The target is the DUF4362 domain-containing protein from Exiguobacterium, and the binder is an antibody Fv, a heavy-chain and a light-chain variable domain.

Target sequence: MRKRIYLLFGVGILMLAGCASNDYPSEEAIKNGDIVTTPERANVDQFETFLQRVEANKKDTIRITNYTTEGDAILEDITYDGKQFVYSLDSSRDEYCSQADDREKEVCRNMQKKAENEGYVFTLTDCQEGQDHIVFTARPGELSDR
Starting binder: VH: EVQLEQSGAELMKPGASVKISCKATGYTFLYYNAEWIKQRPGHSLEWIGEINISKGYTYYNEKVKGKVTFTADASSNTAYMQLSSLTSEDSAVYYCARALNVMSYWGQGTTLTVSS VL: DIELTQSPATLSVTPGDSVSLSCRASQSVKDDLHWYQQKSHESPRLLIKYANELESGIPSRFSGSGSGTDFTLSINSVETEDFGVYFCQQDLTSPQTFGGGTKLDIK

A model of the two together, with the target as the first chain:
């Protein structure tokens, strides 16, 4: 006796599972190689690796993940596609499907490095929506400049 | 010239709320965090937390979680700290500071006195 | 939280003396340690950033050294305007934390 009802359960379960959890603790982010600056500065050398690949015209993606006091993750993805940057912001606060609502992708044509007294500011510029995005602030010694 | 001008001294009763302002001039407000620091008489400096001005994200010291709210108004270059449910333990001088990575410029301080 | 322990708590000196102030972290803060001066009734002023970088406009008689857990602020030939309280601060890990301070008094 075949239970065709099981196939219908599979579809319903998949939809619920897709919205079950948005938890992304900082220990997991660090282990995954995300750049984290809050609550603890980690993997910041990966930003230099990304810059080297951009200079070489090679595709690459980095994630910069930061946290509120409540432990909510704020994910910024920067993809260099060989020509341009794709910026996306994802807030993982909602346990259910809010990830789609927070994911806006934006093309930016350039990245600028500006020296400041306290370090270097990296900004995505010439963006589709017309607003620049400050994406990383390096401290002295975090970048190997030539 | 970089300047951070804070609102004036406050005398408050227990249970009230207060909002302290920090007006920035002489720099690009969006590039920097606003940091908030507490100093009780005879005590060291205590970091309260920060707000990323460009993105509006906040990070609070766990010791003040639920007591403090940071906001900012980019059109007026002003950061705000609101303290709620005031007690005598909140009596202190409160500083704002500008940080890219390090707190290089500080406001003049705002004295809060909470007494019944 | 990373605890910063400053010593001595008070240091009494005569103008012209050279002094060293200690800051010890409960765990490594790498080079992310900064020094501030606070004079009576004033806000703190940044002196040294990233353990050993002199802030613009600060006299060269101030210097910083150390890395990891042990840090020193040195003042070569103390001047009368140097009296006040000195704080170390770390920002490697949130929450950012300050030391308890060292008061530099005139003898």
């Amino acid at each position: 006796m075949r239970k065709r009802i099981y196939l219908l359960f599979g579809v319903g379960i998949l939809m619920l599972a897709g919205c079950a959890s948005n938890d992304y603790p900082s220990e997991e982010a660090i282990k995954n190689g995300d750049i984290v600056t809050t609550p603890e500065r980690a993997n910041v050398d990966q930003f230099e690796t990304f810059l080297q690949r951009v200079e070489a015209n090679k595709k690459d993606t980095i994630r910069i993940t930061n946290y509120t006091t409540e432990g909510d993750a704020i994910l910024e993805d920067i993809t260099y596609d060989g020509k341009q940057f794709v910026y996306s912001l994802d807030s993982s606060r909602d346990e259910y499907c809010s990830q789609a609502d927070d994911r806006e992708k934006e093309v930016c044509r350039n990245m600028q490095k500006k020296a400041e007294n306290e370090g270097y500011v990296f900004t995505l510029t010439d963006c589709q929506e017309g607003q620049d995005h400050i994406v990383f602030t390096a401290r002295p010694g975090e970048l190997s400049d030539r | 010239e970089v300047q951070l001008e804070q609102s004036g001294a406050e005398l408050m009763k227990p249970g009230a709320s207060v909002k302290i302002s920090c007006k920035a001039t002489g720099y690009t407000f969006l590039y920097y965090n606003a940091e908030w620091i507490k100093q009780r008489p005879g005590h060291s400096l205590e970091w309260i937390g920060e707000i990323n001005i460009s993105k509006g994200y906040t990070y609070y010291n766990e010791k003040v979680k639920g007591k403090v709210t940071f906001t900012a108004d980019a059109s007026s270059n002003t950061a705000y700290m609101q303290l709620s449910s005031l007690t005598s333990e909140d009596s202190a001088v409160y500083y704002c500071a500008r940080a890219l990575n390090v707190m290089s410029y500080w406001g003049q301080g705002t004295t809060l006195t909470v007494s019944s | 939280d990373i605890e910063l322990t400053q010593s001595p708590a008070t240091l009494s000196v005569t103008p012209g003396d050279s002094v060293s102030l200690s800051c010890r972290a409960s765990q490594s803060v790498k080079d992310d340690l900064h020094w501030y001066q606070q004079k009576s009734h004033e806000s703190p002023r940044l002196l040294i950033k990233y353990a050993n970088e002199l802030e613009s406009g600060i006299p060269s008689r101030f210097s910083g050294s150390g890395s990891g857990t042990d840090f020193t602020l040195s003042i070569n030939s103390v001047e009368t305007e140097d009296f006040g309280v000195y704080f170390c601060q770390q920002d490697l890990t949130s929450p950012q934390t300050f030391g308890g301070g060292t008061k530099l008094d005139i003898k």

Residues are numbered sequentially along each chain, so antibody positions may differ from standard schemes. Every structure and every outcome here is computed; no laboratory measurement of affinity supports any of them.

The site is a patch of target strands and the loops beside them. It mixes charged residues (Glu76, Lys114, Glu116, Glu118, Arg139) with greasy or neutral ones (Ile74, Val121, Ile134, Thr137). In the starting model, the heavy chain covers most of the strands, while the light chain sits over Asn117, Arg139, Pro140 and Pro39. Each variant below is compared with the running best, which at first is the starting binder.

Does the heavy-chain p.Tyr59Arg variant retain, exceed or fall short of the binding of the running best? It is predicted to retain it, so the running best stays as it is. Tyr59, in CDR-H2, lies across target residues Thr38, Pro39, Tyr67, Thr68 and Thr69. Arg59 still covers Thr38, Pro39 and Thr68, and its side chain hydrogen-bonds to the backbone of Tyr67 and Thr68. Those polar contacts probably make up for the lost aromatic surface.

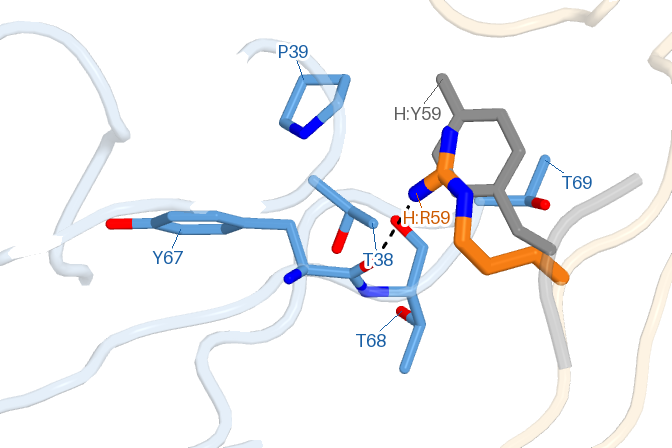
Heavy-chain p.Tyr59Arg, with the old side chain in gray, the new one in orange and target residues Thr38, Pro39, Tyr67, Thr68 and Thr69 in blue. In every panel, a dashed line is a polar contact in that particular model; some don't hold up in repeat predictions, and the text doesn't count them.

Suppose you are deciding whether to order the heavy-chain p.Tyr57Arg variant. Does it bind better or worse than the running best? Much worse, according to the prediction, and the mutation is dropped. Tyr57, also in CDR-H2, rests its ring against the target's Ile74. The model cannot place Arg57 with any confidence. A likely reason is that a charged side chain is a poor partner for greasy Ile74.

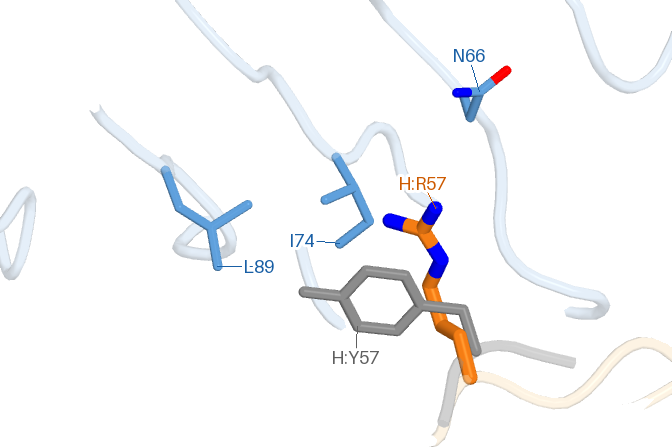
Heavy-chain p.Tyr57Arg near target residues Asn66, Ile74 and Leu89.

If we swap in the heavy-chain p.Asn101Phe variant, does the binder hold the target any differently? Yes, it is expected to hold on better, and the mutation is carried forward. Asn101, in CDR-H3, uses its side chain to hydrogen-bond to the backbone of the target's Glu118 and Ala138, and it touches Arg139. Phe101 gives up those side-chain bonds but spreads over Arg41, Thr137, Ala138 and Arg139, while its own backbone bonds to Glu118. The broad nonpolar contact seems to be worth more here than the polar one.

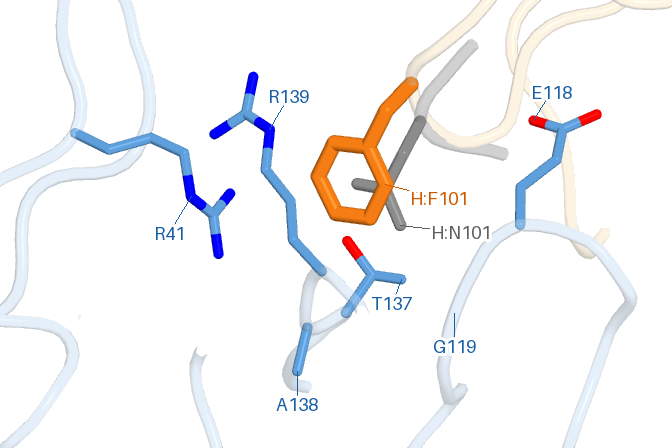
Heavy-chain p.Asn101Phe among target residues Arg41, Glu118, Gly119, Thr137, Ala138 and Arg139.

Does the light-chain p.Asp32Leu variant keep, beat or miss the binding of the running best? It is predicted to beat it, and it becomes the new running best. Asp32, in CDR-L1, forms a salt bridge with the target's Arg139. Leu32 cannot, and lies against the same arginine instead. Light-chain Asp91 also pairs with Arg139, so one acid may be enough, leaving Leu32 free to cover the arginine's carbon chain.

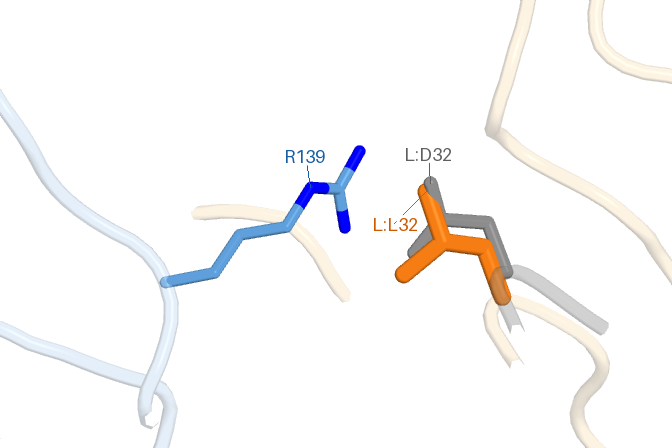
Light-chain p.Asp32Leu beside target residue Arg139.

Would the heavy-chain p.Arg98Tyr variant be a better or worse binder to order than the running best? Far worse, by prediction, so Arg98 stays. This CDR-H3 arginine makes a salt bridge with the target's Glu118. Tyr98 has no positive charge to offer that acid, and the model finds no reliable position for it. Losing the charge pairing is the plainest explanation.

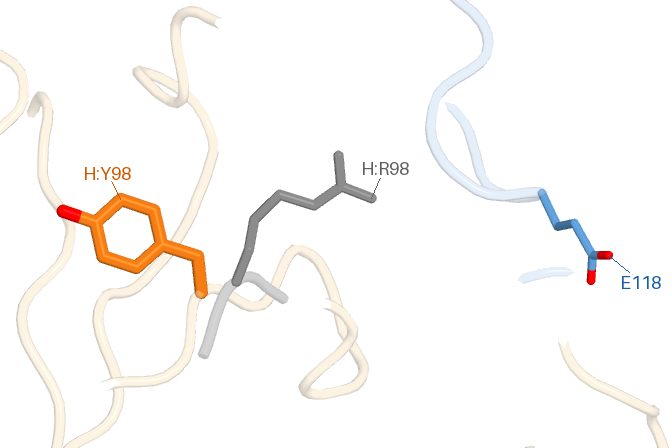
Heavy-chain p.Arg98Tyr facing target residue Glu118.

Does the binder's grip change with the heavy-chain p.Tyr32Arg variant? Yes, the modelled grip weakens sharply, and the mutation is not kept. Tyr32, in CDR-H1, both hydrogen-bonds to the target's Glu116 and lies against it. On charge alone, arginine might look like a good match for a glutamate, yet Arg32 has no trustworthy pose. With no clear contacts to read, the cause stays open; tyrosine's mix of ring and hydroxyl may simply suit this spot better.

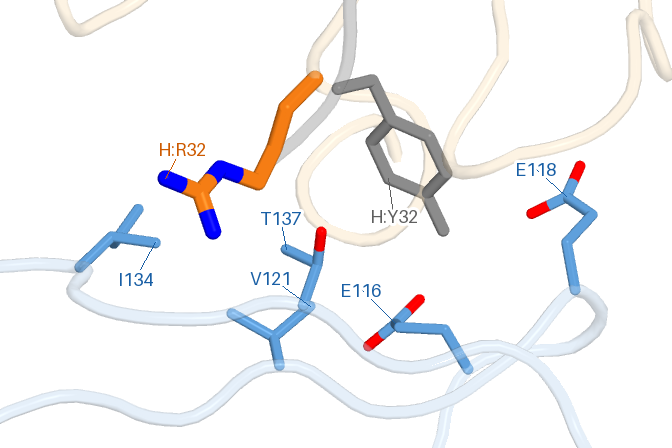
Heavy-chain p.Tyr32Arg laid onto the earlier design's pose, with target residues Glu116, Glu118, Val121, Ile134 and Thr137.

How does the heavy-chain p.Arg98His variant compare: level with the running best, above it or below it? Well below it, the prediction says, and Arg98 stays again. His98 makes no lasting contact with the target, so the salt bridge to Glu118 is gone. Light-chain Lys49 now pairs with Glu118, while heavy-chain Ser104 turns from Glu118 to Asn117. Histidine is shorter than arginine and often uncharged, which probably makes it a weak stand-in.

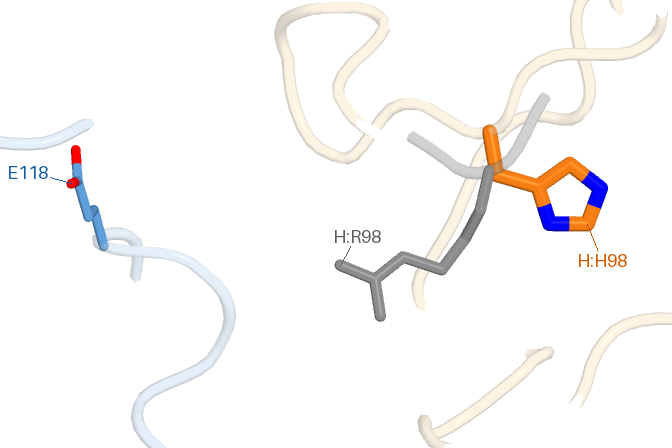
Heavy-chain p.Arg98His near target residue Glu118.

Is the light-chain p.Lys49Leu variant worth ordering over the running best? No; it is predicted to bind worse, and Lys49 remains. This framework lysine hydrogen-bonds to the target's Asn117. Leu49 cannot do that and ends up against Glu118, while heavy-chain Tyr31 and Tyr32 lose some of their packing. A greasy side chain among polar and acidic neighbors is likely a poor trade.

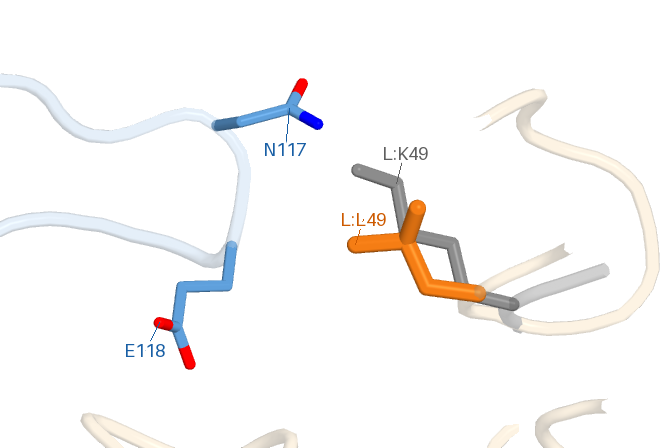
Light-chain p.Lys49Leu with target residues Asn117 and Glu118.

With the light-chain p.Ser94Lys variant, does the binder hold on any differently? Yes, a firmer hold is predicted, and the mutation joins the running best. Ser94, in CDR-L3, touches the target's Pro39 and shares a backbone-to-backbone hydrogen bond with it. Lys94 keeps both contacts and also reaches Thr38. The gain plausibly comes from the longer side chain covering more of the target without disturbing the backbone bond.

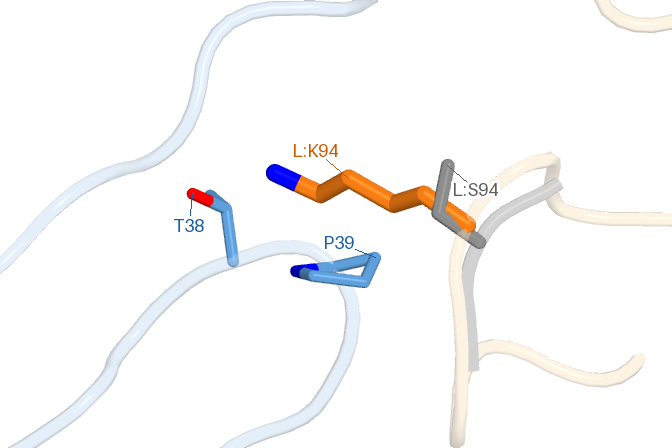
Light-chain p.Ser94Lys against target residues Thr38 and Pro39.

Does the heavy-chain p.Ser104Gly variant match, exceed or fall short of the running best? It is predicted to match it, so nothing changes. Ser104, in CDR-H3, hydrogen-bonds to the target's Glu118. Gly104 has no side chain to do so and only grazes that residue. This hydrogen bond appears to add little to the predicted binding.

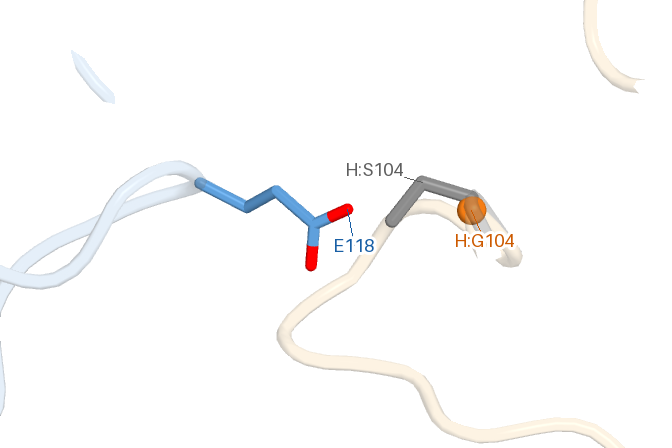
Heavy-chain p.Ser104Gly at target residue Glu118.

What about ordering the heavy-chain p.Ser104Tyr variant instead: better or worse than the running best? Neither; the two are predicted to bind about equally, and Ser104 stays. Tyr104 drops the hydrogen bond to Glu118 and lies against the target's Asn117. The salt bridge from heavy-chain Arg98 to Glu118 also disappears from this model, yet the ranking holds. The contacts alone don't explain why.

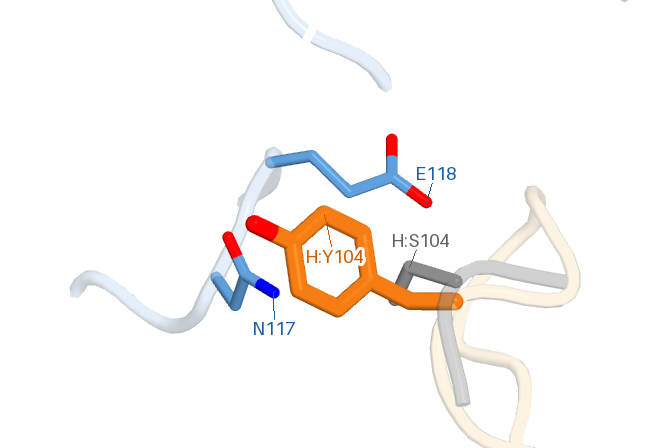
Heavy-chain p.Ser104Tyr with target residues Asn117 and Glu118.

Does the light-chain p.Asp91Phe variant alter the binder's hold? Yes, for the worse, according to the prediction, so Asp91 is kept. In CDR-L3, Asp91 holds the target's Arg139 twice, through a salt bridge and a hydrogen bond from its own backbone. Phe91 makes no steady contact. Light-chain Asp31 picks up a salt bridge with Arg139, but that doesn't restore the ranking. The missing negative charge at position 91 is the likely culprit.

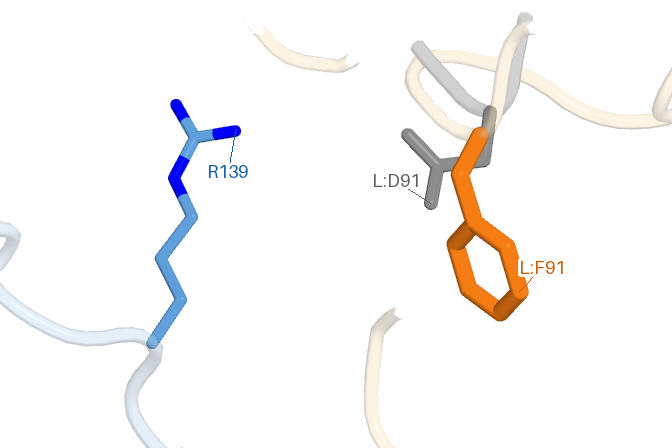
Light-chain p.Asp91Phe near target residue Arg139.

Does the light-chain p.Tyr50Phe variant retain the binding of the running best, improve on it or lose some? It is predicted to lose some, and Tyr50 stays. The mutation removes only a hydroxyl from this CDR-L2 side chain. Before and after, the ring rests on the target's Pro140, so the listed contacts give no reason for the drop.

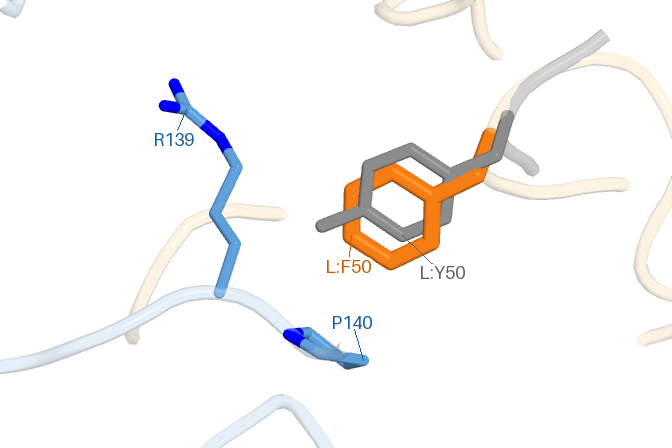
Light-chain p.Tyr50Phe with target residues Arg139 and Pro140.

Should the heavy-chain p.Tyr31Ile variant be ordered ahead of the running best? There is no predicted advantage either way; binding comes out about the same, and Tyr31 stays. This CDR-H1 tyrosine touches the target's Lys114, Glu116, Val121 and Ile134, whereas Ile31 keeps only Glu116. Heavy-chain Arg98 loses its salt bridge with Glu118 in this model, but light-chain Lys49 gains one, which may offset part of the loss.

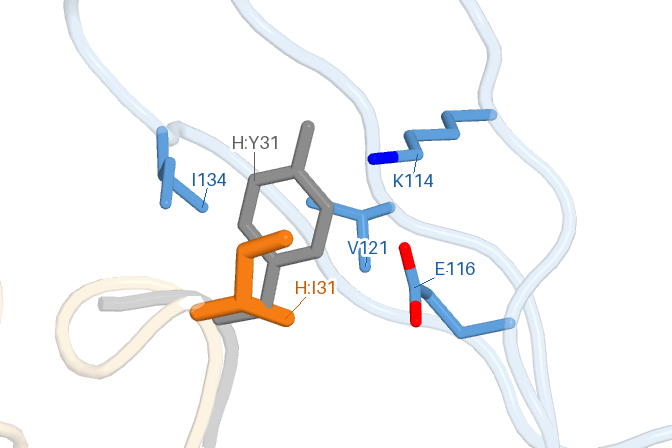
Heavy-chain p.Tyr31Ile among target residues Lys114, Glu116, Val121 and Ile134.

Does swapping in the heavy-chain p.Val102Ile variant change how the target is held? Not noticeably, by prediction, and the running best is unchanged. Val102, in CDR-H3, only brushes the target's Glu118, and Ile102 does the same. Adding one carbon to a side chain at the edge of the contact would be expected to matter little.

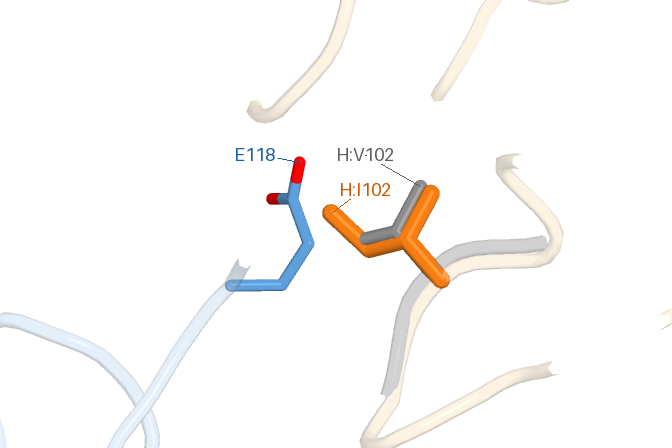
Heavy-chain p.Val102Ile beside target residue Glu118.

Can the heavy-chain p.Phe101Gln variant equal or exceed the running best, or does it fall short? It falls far short in the prediction, so Phe101 stays. Phe101 covers the target's Arg41, Thr137, Ala138 and Arg139. Gln101 keeps only Arg139, which it touches and hydrogen-bonds. As with the original asparagine, a polar side chain here seems to give less than the broad ring does.

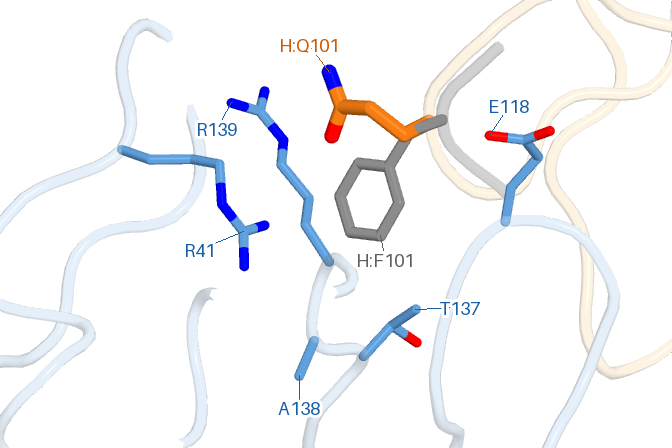
Heavy-chain p.Phe101Gln with target residues Arg41, Glu118, Thr137, Ala138 and Arg139.

Is the light-chain p.Asp91Ser variant a better or worse choice than the running best? Worse, by prediction, and Asp91 stays. Serine is small and polar but uncharged, and Ser91 makes no steady contact with the target. The salt bridge and backbone hydrogen bond to Arg139 both vanish. Since bulky Phe91 and small Ser91 both fail to hold the ranking, lost charge is a more likely cause than size.

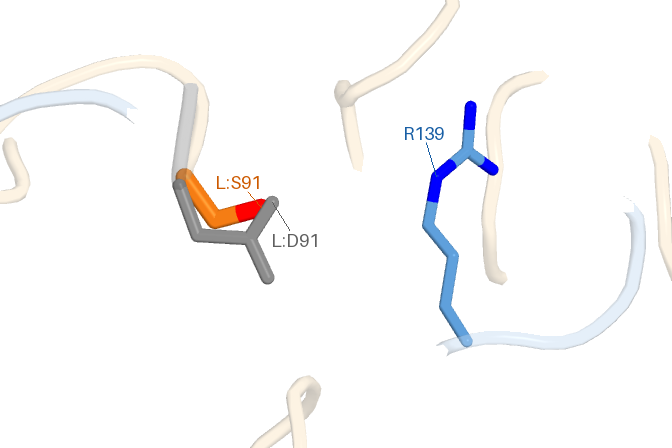
Light-chain p.Asp91Ser near target residue Arg139.

The overall best design is therefore the starting binder with three mutations: heavy-chain p.Asn101Phe, light-chain p.Asp32Leu and light-chain p.Ser94Lys. It is predicted to bind far better than the start.

Final binder: VH: EVQLEQSGAELMKPGASVKISCKATGYTFLYYNAEWIKQRPGHSLEWIGEINISKGYTYYNEKVKGKVTFTADASSNTAYMQLSSLTSEDSAVYYCARALFVMSYWGQGTTLTVSS VL: DIELTQSPATLSVTPGDSVSLSCRASQSVKDLLHWYQQKSHESPRLLIKYANELESGIPSRFSGSGSGTDFTLSINSVETEDFGVYFCQQDLTKPQTFGGGTKLDIK

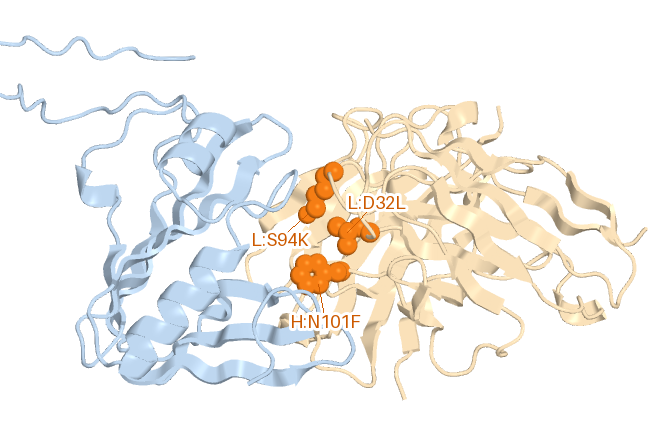
The whole final complex, with the target in pale blue, the binder in pale orange and the side chains that differ from the start as orange spheres.

So what does this target want from a binder? The predictions favor a broad aromatic side chain at heavy-chain 101, over Thr137, Ala138 and the arginines at 41 and 139; asparagine and glutamine both rank lower there. They favor tyrosine over arginine at heavy-chain 57, against Ile74, and at heavy-chain 32, beside Glu116.

Charge pays at particular points. Heavy-chain 98 wants arginine facing Glu118, although two variants keep their ranking when that salt bridge is missing from the model, so the bridge may not be the whole story. Light-chain 91 wants aspartate for Arg139, while light-chain 32, near the same arginine, does better with leucine. Light-chain 49 favors lysine over leucine, and light-chain 94 favors lysine's reach over serine. Light-chain 50 prefers tyrosine to phenylalanine, for reasons the contacts don't show.

Heavy-chain 31, 59, 102 and 104 tolerate the changes tried, which leaves room to adjust them for other purposes. What the predictions advise against is removing the charges at heavy-chain 98 or light-chain 91, putting arginine at heavy-chain 32 or 57, and trading the ring at heavy-chain 101 for a polar side chain.